Interviewer: What surface does this minibinder cover on its target, a DUF3108 domain-containing protein from Opitutae?

Designer: A stretch of strands and neighboring loops, rich in hydrophobic side chains and dotted with charges. All structures and binding outcomes here are predictions, not measurements.

Interviewer: The target sequence is: MRLRLALSFCLLAVAATAAELPSYFAAALARFTSDAPRGWAYTLTTTREGDTSVERYDPSRPKGGEWTLLERNGRAATADEIERYLRYKASSTPPTARATFEKGDLDRSTFELVSETATSAVFRGRFREDLKEPLLAHLLLELQIAKADPAVQSFTMRLTAPFTPALGVKMHELEVAMEFSPPSDDRPSLPRASRSRFRGRLFFFKLIEEDLRIAYSDFTRVVPRR

The starting binder, with three helices, is: MSDEEKFEMFLKLFKEAKEEGPSSEAAKIVMKILKDQERFLDVLETLLLGSTMKEPSEDFKEFREILEELKEEIEGGDDDD

A model of the two together, with the target as the first chain:
Amino acid sequence: MRLRLALSFCLLAVAATAAELPSYFAAALARFTSDAPRGWAYTLTTTREGDTSVERYDPSRPKGGEWTLLERNGRAATADEIERYLRYKASSTPPTARATFEKGDLDRSTFELVSETATSAVFRGRFREDLKEPLLAHLLLELQIAKADPAVQSFTMRLTAPFTPALGVKMHELEVAMEFSPPSDDRPSLPRASRSRFRGRLFFFKLIEEDLRIAYSDFTRVVPRR
Amino acid sequence: MSDEEKFEMFLKLFKEAKEEGPSSEAAKIVMKILKDQERFLDVLETLLLGSTMKEPSEDFKEFREILEELKEEIEGGDDDD
């Protein structure tokens, strides 16, 4: 009983102190990246509208052969599925590796502590309004941060209200979230899972949707091919 | 102005752009609208799909095809009809 009251009171007190950010917030962001993990091979398990796939990424393999389709819908991928998959991968130039956001994109003055436990804290804030890409300023960012060995444990960015960025474009829903493993002496904080969701209209009436979930597994350190 | 009224205004501009040619003021306005659609689609794909190189959903792919067809009609598409 009294422990529950103390925890509730601490949550209220934490909300009142959001004006200055604790030192572990800056420390966690300093080591953070949302880039693809450099120097690692890994497996992606993807779910999209009940359809699943399993892929392997290995940057030590020759260029053009880094991605392998292993399974579709719980079975080994067929030769036709592999051929289509490789054709798509070959036709796509990998985007320049980009973080989902850079730590310098945050407007730190907007961040507030939302909740806190003995080991972690959740902060909520916004991106700078003077960025080249205006979409980010319409998102609300939540960061879950480990306190003792500071690291970003997860983030969620979400469109706060419907947004009309241009003639004929209406964004109704956008959410991008990622979870990360804790760092250790032997490995950095690595992605564990992500979710990406969008619903909107482009070209006035064309409904565009995406709802994608990815699980990361089987990380192996490798030397990327040059 | 309603979304239907905006779309009808776009269709009028698109017809004028086709009739007046790719250097006309109407064609410049239409191309900007189409390129804005394309730019936001690129931003969305980057945020949603990132470095995983996931194939976008059919909605994204269909829309890119539509945008390419419309741009071709303005910049040097078939005028033979």

Mutations are always in the binder, and the partners they touch belong to the target. Take Phe7→Gly with Glu62→Lys. Phe7, in the first helix, lies against Phe203, Phe204 and Phe205; Glu62, in the third, forms a salt bridge with Lys206.

Designer: Computed binding is about level, so the starting design remains the incumbent. Gly7 only grazes Phe204, and Lys62 has no stable partner. Small gains elsewhere may compensate.

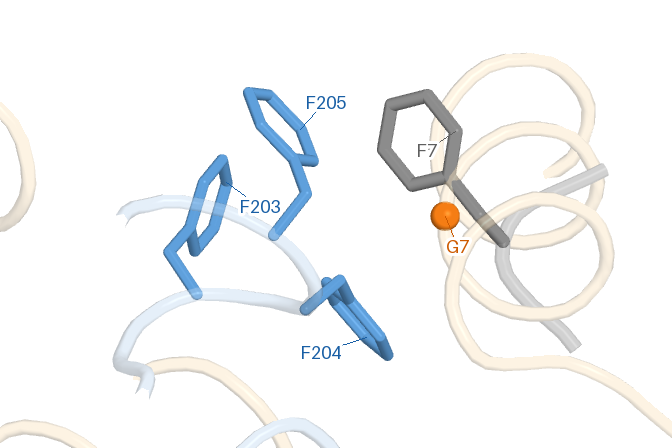
Phe7→Gly beside target Phe203, Phe204 and Phe205, with the old side chain gray, the new orange and target residues blue. Only one of the repeated predictions is pictured each time, with dashes for its possible hydrogen bonds; the text follows the consensus of the predictions, so the two can differ.

Interviewer: What about Asp3→Met, Met53→Ile and Asp59→Phe? Asp3 brushes Phe204 and Phe205. Met53, in the loop after the second helix, touches Pro94 and makes a backbone hydrogen bond to Lys89. Asp59 contacts Ile208 and bonds to Glu209's backbone.

Designer: That mutant is predicted to bind more weakly. Met3 and Phe59 add packing, but Ile53 merely skims Tyr88, and both hydrogen bonds disappear. Losing those anchors may outweigh the added hydrophobic contact.

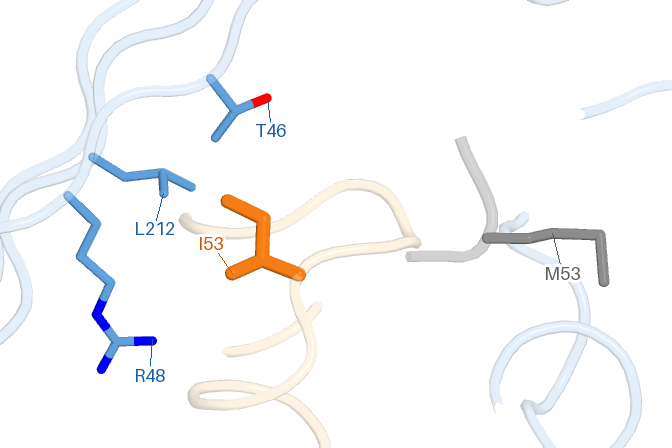
Met53→Ile near target Thr46, Arg48 and Leu212, with the old binder overlaid on the new pose.

Interviewer: And Thr52→Val, Pro56→Glu and Asp59→Ile? The binder's Thr52 rests on target Leu44 and Ile214, Pro56 on Tyr88, and Asp59 on Ile208.

Designer: Computed binding goes down. Neither Val52 nor Glu56 holds a contact, while Ile59 keeps Ile208 without bonding to Glu209. Removing proline's rigidity could loosen the loop.

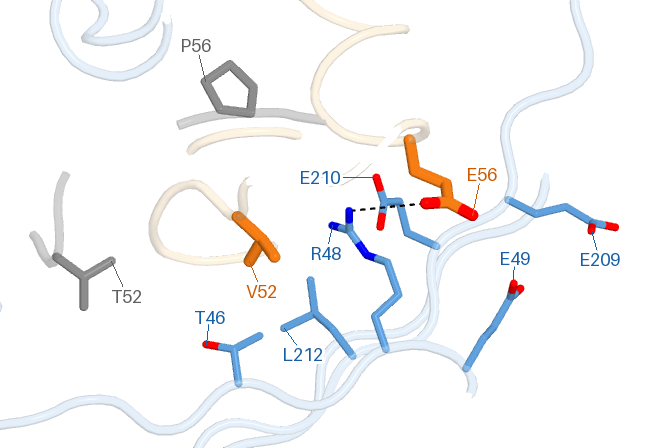
Thr52→Val and Pro56→Glu near target Arg48, Glu210 and Leu212, with the old binder overlaid on the new pose.

Interviewer: How do Asp3→Leu and Thr46→Tyr fare? Asp3 skirts the phenylalanine loop, and the binder's Thr46, in the second helix, hardly reaches Arg98.

Designer: The prediction is essentially unchanged. Leu3 meets Phe204 and Phe205, and Tyr46 lies against Arg98 and bonds to Ala99's backbone. Third-helix contacts with Ile208 and Lys206 lapse, perhaps cancelling any benefit.

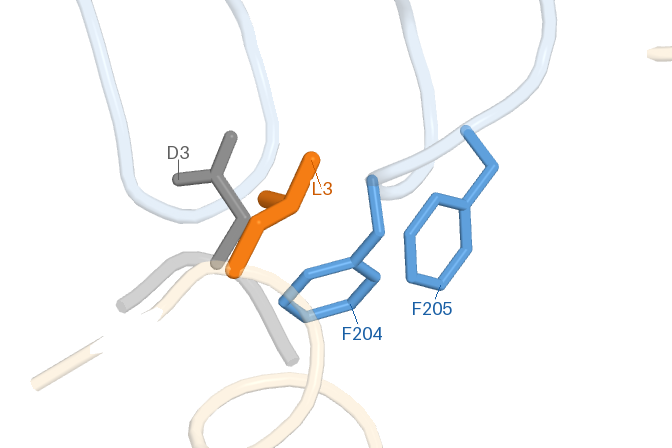
Asp3→Leu beside target Phe204 and Phe205.

Interviewer: Suppose Asp3→Tyr accompanies Glu55→Tyr. Besides Asp3's glancing contacts, that involves the binder's Glu55, which pairs with Arg84, touches Tyr88 and bonds through its backbone to Arg48.

Designer: The calculation shows no real preference. Tyr3 finds Arg201, and Tyr55 settles among Trp67, Lys89, Ser92, Pro94 and Pro95, apparently an even trade of polar contacts for packing.

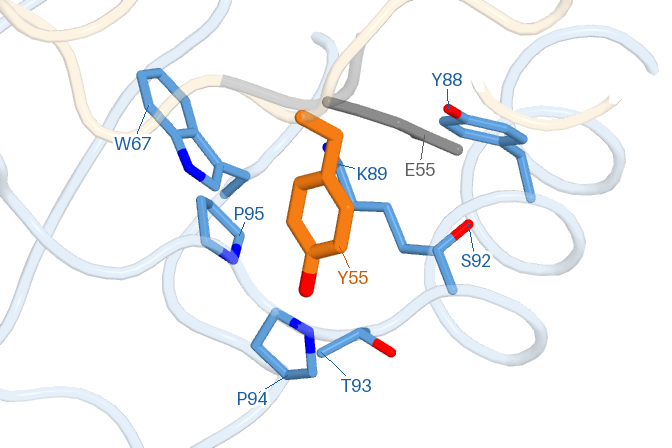
Glu55→Tyr near target Trp67, Tyr88 and Pro95, with the old binder overlaid on the new pose.

Interviewer: What of Phe10→Met and Leu44→Lys? Phe10 sits against Phe203 and Phe204, and the binder's Leu44 against Phe198.

Designer: They come out behind in the prediction, although both positions keep their partners. Lysine brings a charge into hydrophobic surroundings and methionine lacks a flat ring; either could be costly.

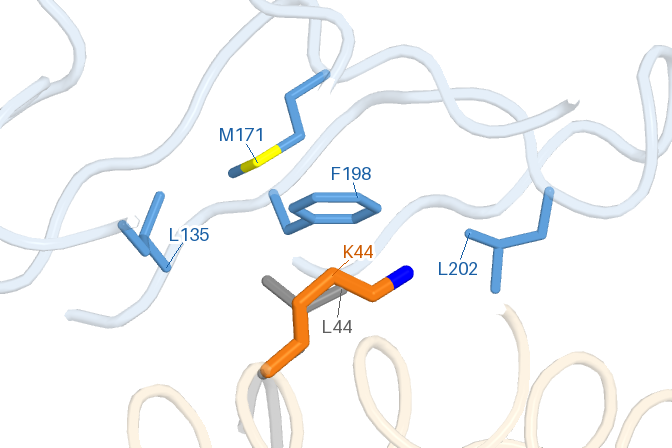
Leu44→Lys among target Leu135, Met171, Phe198 and Leu202.

Interviewer: Consider Gln37→Met and Phe60→Glu. Gln37, in the second helix, hydrogen-bonds to the backbones of Leu167 and Phe203. Phe60, in the third, leans on Ile208.

Designer: This mutant is predicted to bind more tightly and becomes the incumbent. Met37 nestles against Phe203 and Phe204, while Glu60 has no lasting partner. Flexible, nonpolar methionine plausibly suits those rings, though neither mutation appears alone.

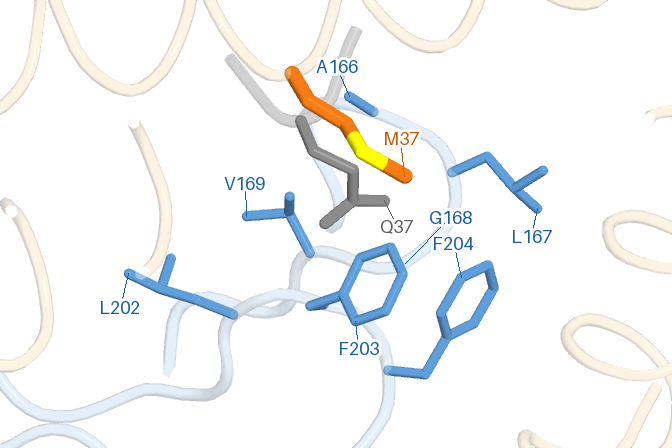
Gln37→Met among target Leu167, Val169, Phe203 and Phe204.

Interviewer: On that background, take Ile33→Val, Phe40→Leu and Glu55→Gln. Ile33 touches Leu167; Phe40 spans Pro165, Val169, Met171, Phe198 and Leu202; binder Glu55 meets Arg48, Arg84 and Tyr88.

Designer: A predicted loss. Val33 keeps its partner, Leu40 retains only Pro165 and Val169, and Gln55 gives up the Arg84 salt bridge while reaching Ser92 and Thr93. The contacts don't single out a cause.

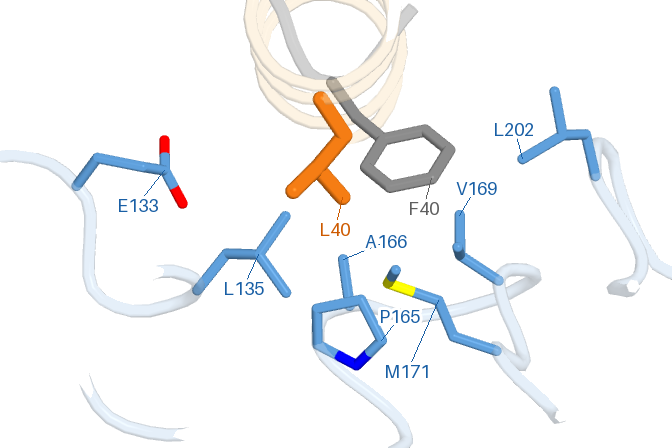
Phe40→Leu near target Pro165, Val169, Met171 and Leu202.

Interviewer: And Val43→Arg, Thr52→Met and Lys61→Asn? Val43 contacts Glu133 and Leu135, Thr52 contacts target Leu44 and Ile214, and Lys61 sits near the like charge of Arg84.

Designer: The calculation disfavors them. Arg43 gains a salt bridge to Glu133 but leaves Leu135, Met52 keeps the same partners, and Asn61 touches nothing consistently. The new charge pair may be poor compensation for hydrophobic packing.

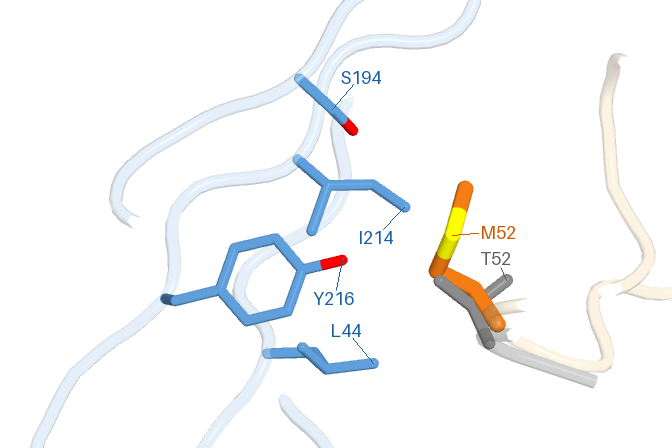
Thr52→Met beside target Leu44, Ser194, Ile214 and Tyr216.

Interviewer: What happens with Leu49→Tyr, Glu55→Lys and Phe63→Tyr? Leu49, ending the second helix, grazes Arg48 and Leu212. Binder Glu55 pairs with Arg84, and Phe63 covers Leu202 and Phe203.

Designer: Computed binding holds steady. Tyr49 bonds to Glu210 and rests on Leu212, Lys55 swaps the salt bridge for a hydrogen bond to Ser92, and Tyr63 keeps its partners. Gains and losses seem to balance.

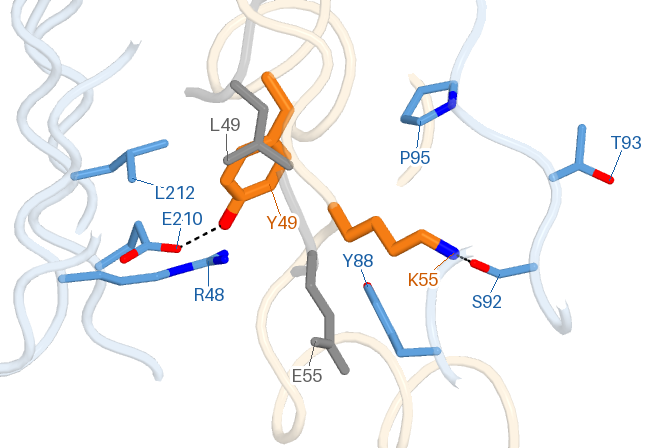
Glu55→Lys and Leu49→Tyr near target Tyr88, Ser92, Glu210 and Leu212.

Interviewer: How about Asp3→Pro, Phe10→Met and Ile33→Tyr? Asp3 now pairs with Lys170, Phe10 touches Phe203 and Phe204, and Ile33 touches Leu167.

Designer: Predicted binding weakens. Tyr33 adds a bond to Leu167's backbone, but Pro3 loses the salt bridge, Met10 loses Phe203, and the binder's Met37 leaves both rings. Disruption of that aromatic cluster is a likely contributor.

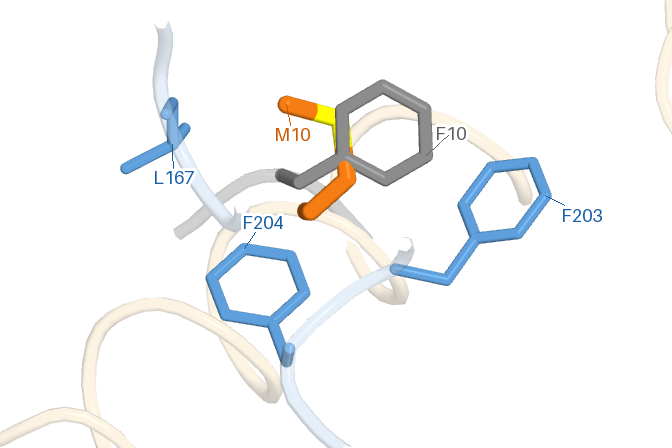
Phe10→Met beside target Leu167, Phe203 and Phe204.

Interviewer: Then Lys6→Gln, Lys54→Gln and Phe63→Val? Lys6 lies along Leu167 and Phe204. Lys54 bonds to target Thr46, Ser53 and Tyr88 and pairs with target Glu55. Phe63 covers Leu202 and Phe203.

Designer: They come out ahead in the prediction, giving a new incumbent. Gln6 keeps its partners, Gln54 touches target Thr46 and hydrogen-bonds to target Glu55, and Val63 meets Leu202 and Lys206. Shedding positive charge might help near the target's lysines and arginines, but the contacts offer no clear explanation.

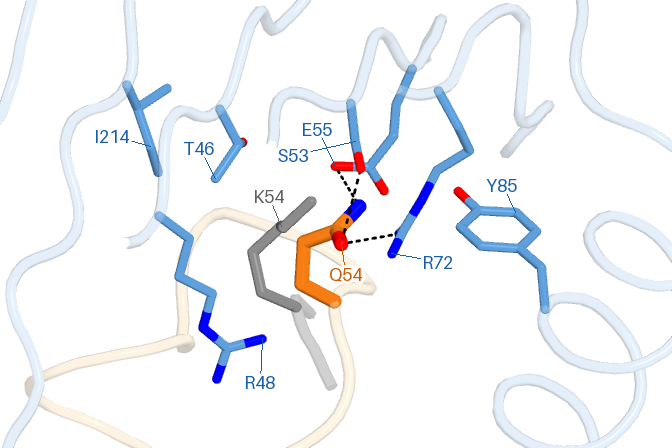
Lys54→Gln among target Thr46, Arg48, Ser53 and Glu55.

Interviewer: From there, what do Phe10→Met and Leu47→Asn do? Phe10 still meets Phe203 and Phe204; Leu47 rests on Thr100 and bonds through its backbone to Ser196.

Designer: Computed binding falls sharply. Met10 keeps only Phe204, and Asn47 makes just fleeting contacts, including with Leu135, Met157 and Val176. An amide probably fits poorly in that nonpolar pocket, though Met10 may share the cost.

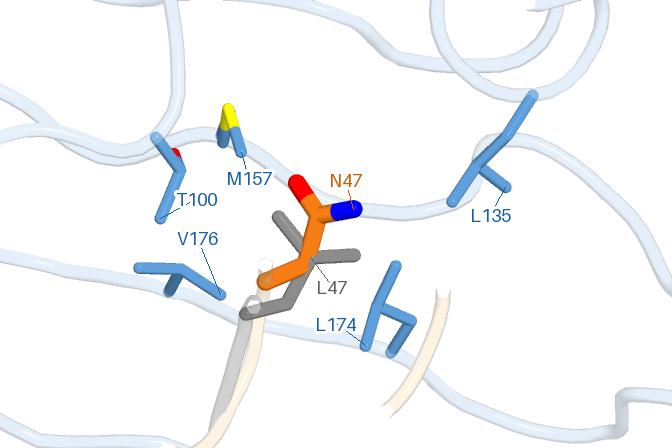
Leu47→Asn among target Thr100, Leu135, Met157, Leu174 and Val176.

Interviewer: And Asp36→Glu with Leu41→Val? Asp36 brushes Ala166, and Leu41 leans on Leu202.

Designer: The prediction hardly moves. Glu36 stays marginal and Val41 draws back from Leu202, suggesting that contact is dispensable.

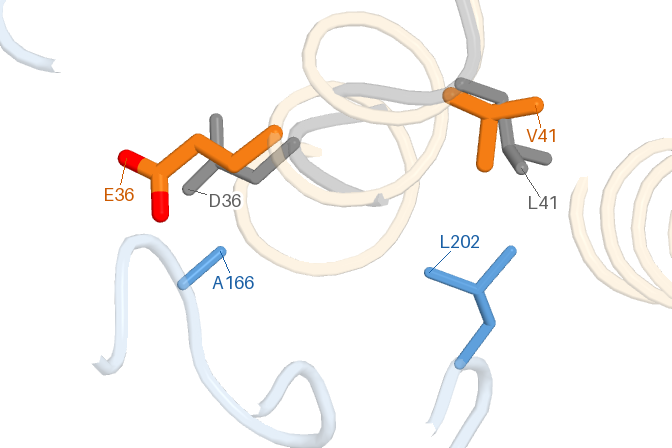
Leu41→Val and Asp36→Glu near target Leu202 and Ala166.

Interviewer: What about Phe40→Ala with Leu49→Tyr? Phe40 spans the patch from Pro165 to Leu202, while Leu49 grazes Arg48 and Leu212.

Designer: The calculation favors this mutant, which becomes the incumbent. Ala40 keeps Pro165 and Val169, and Tyr49 bonds to Glu210 and lies on Leu212. The binder's Met37, Val43 and Leu44 gain Val169, Leu135 and Met171, respectively, so alanine may let the helix settle closer. Credit is uncertain: Tyr49 earlier appears in a neutral mutant, and the smaller shrinkage to Leu40 in a disfavored one.

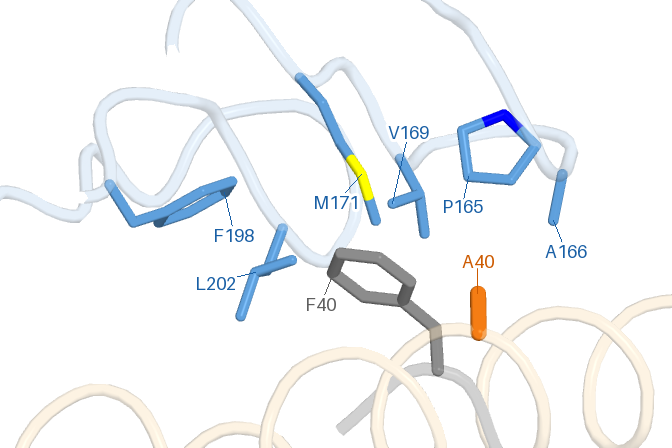
Phe40→Ala among target Pro165, Val169, Met171 and Phe198.

Interviewer: Which design is best overall?

Designer: That one, predicted to bind far more tightly than the start. It carries Lys6→Gln, Gln37→Met, Phe40→Ala, Leu49→Tyr, Lys54→Gln, Phe60→Glu and Phe63→Val.

Its sequence is: MSDEEQFEMFLKLFKEAKEEGPSSEAAKIVMKILKDMERALDVLETLLYGSTMQEPSEDEKEVREILEELKEEIEGGDDDD

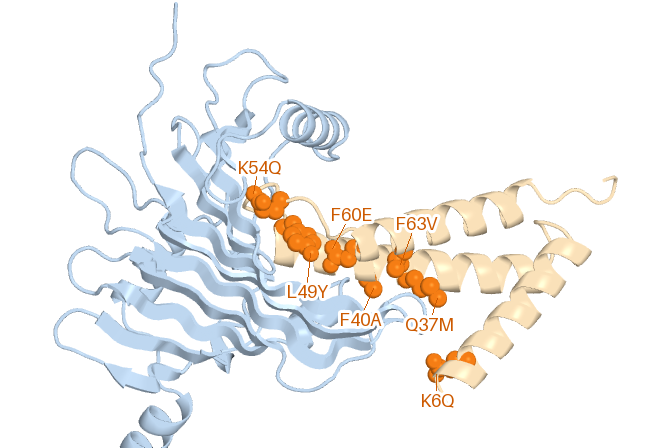
The final complex, target pale blue and binder pale orange, with side chains that differ from the start as orange spheres.

Interviewer: What does this target want from a binder?

Designer: The predictions favor a hydrophobic core of contacts: binder Phe10 and Met37 against target Phe203 and Phe204, and binder Val43, Leu44, Leu47 and Leu48 over the patch around target Leu135, Leu174 and Phe198. The best design combines these with small residues at binder positions 40 and 63, a tyrosine at 49 bonding to target Glu210, and neutral glutamines at 6 and 54. Binder positions 36, 41 and 55 look more tolerant.

Mutations come in groups, so individual verdicts are tentative. Still, the predictions argue against methionine at binder position 10, charged or polar side chains at 43, 44 and 47, and disturbing the binder's Thr52, Met53, Pro56 and Asp59, which hold its loop and the start of its third helix against the target.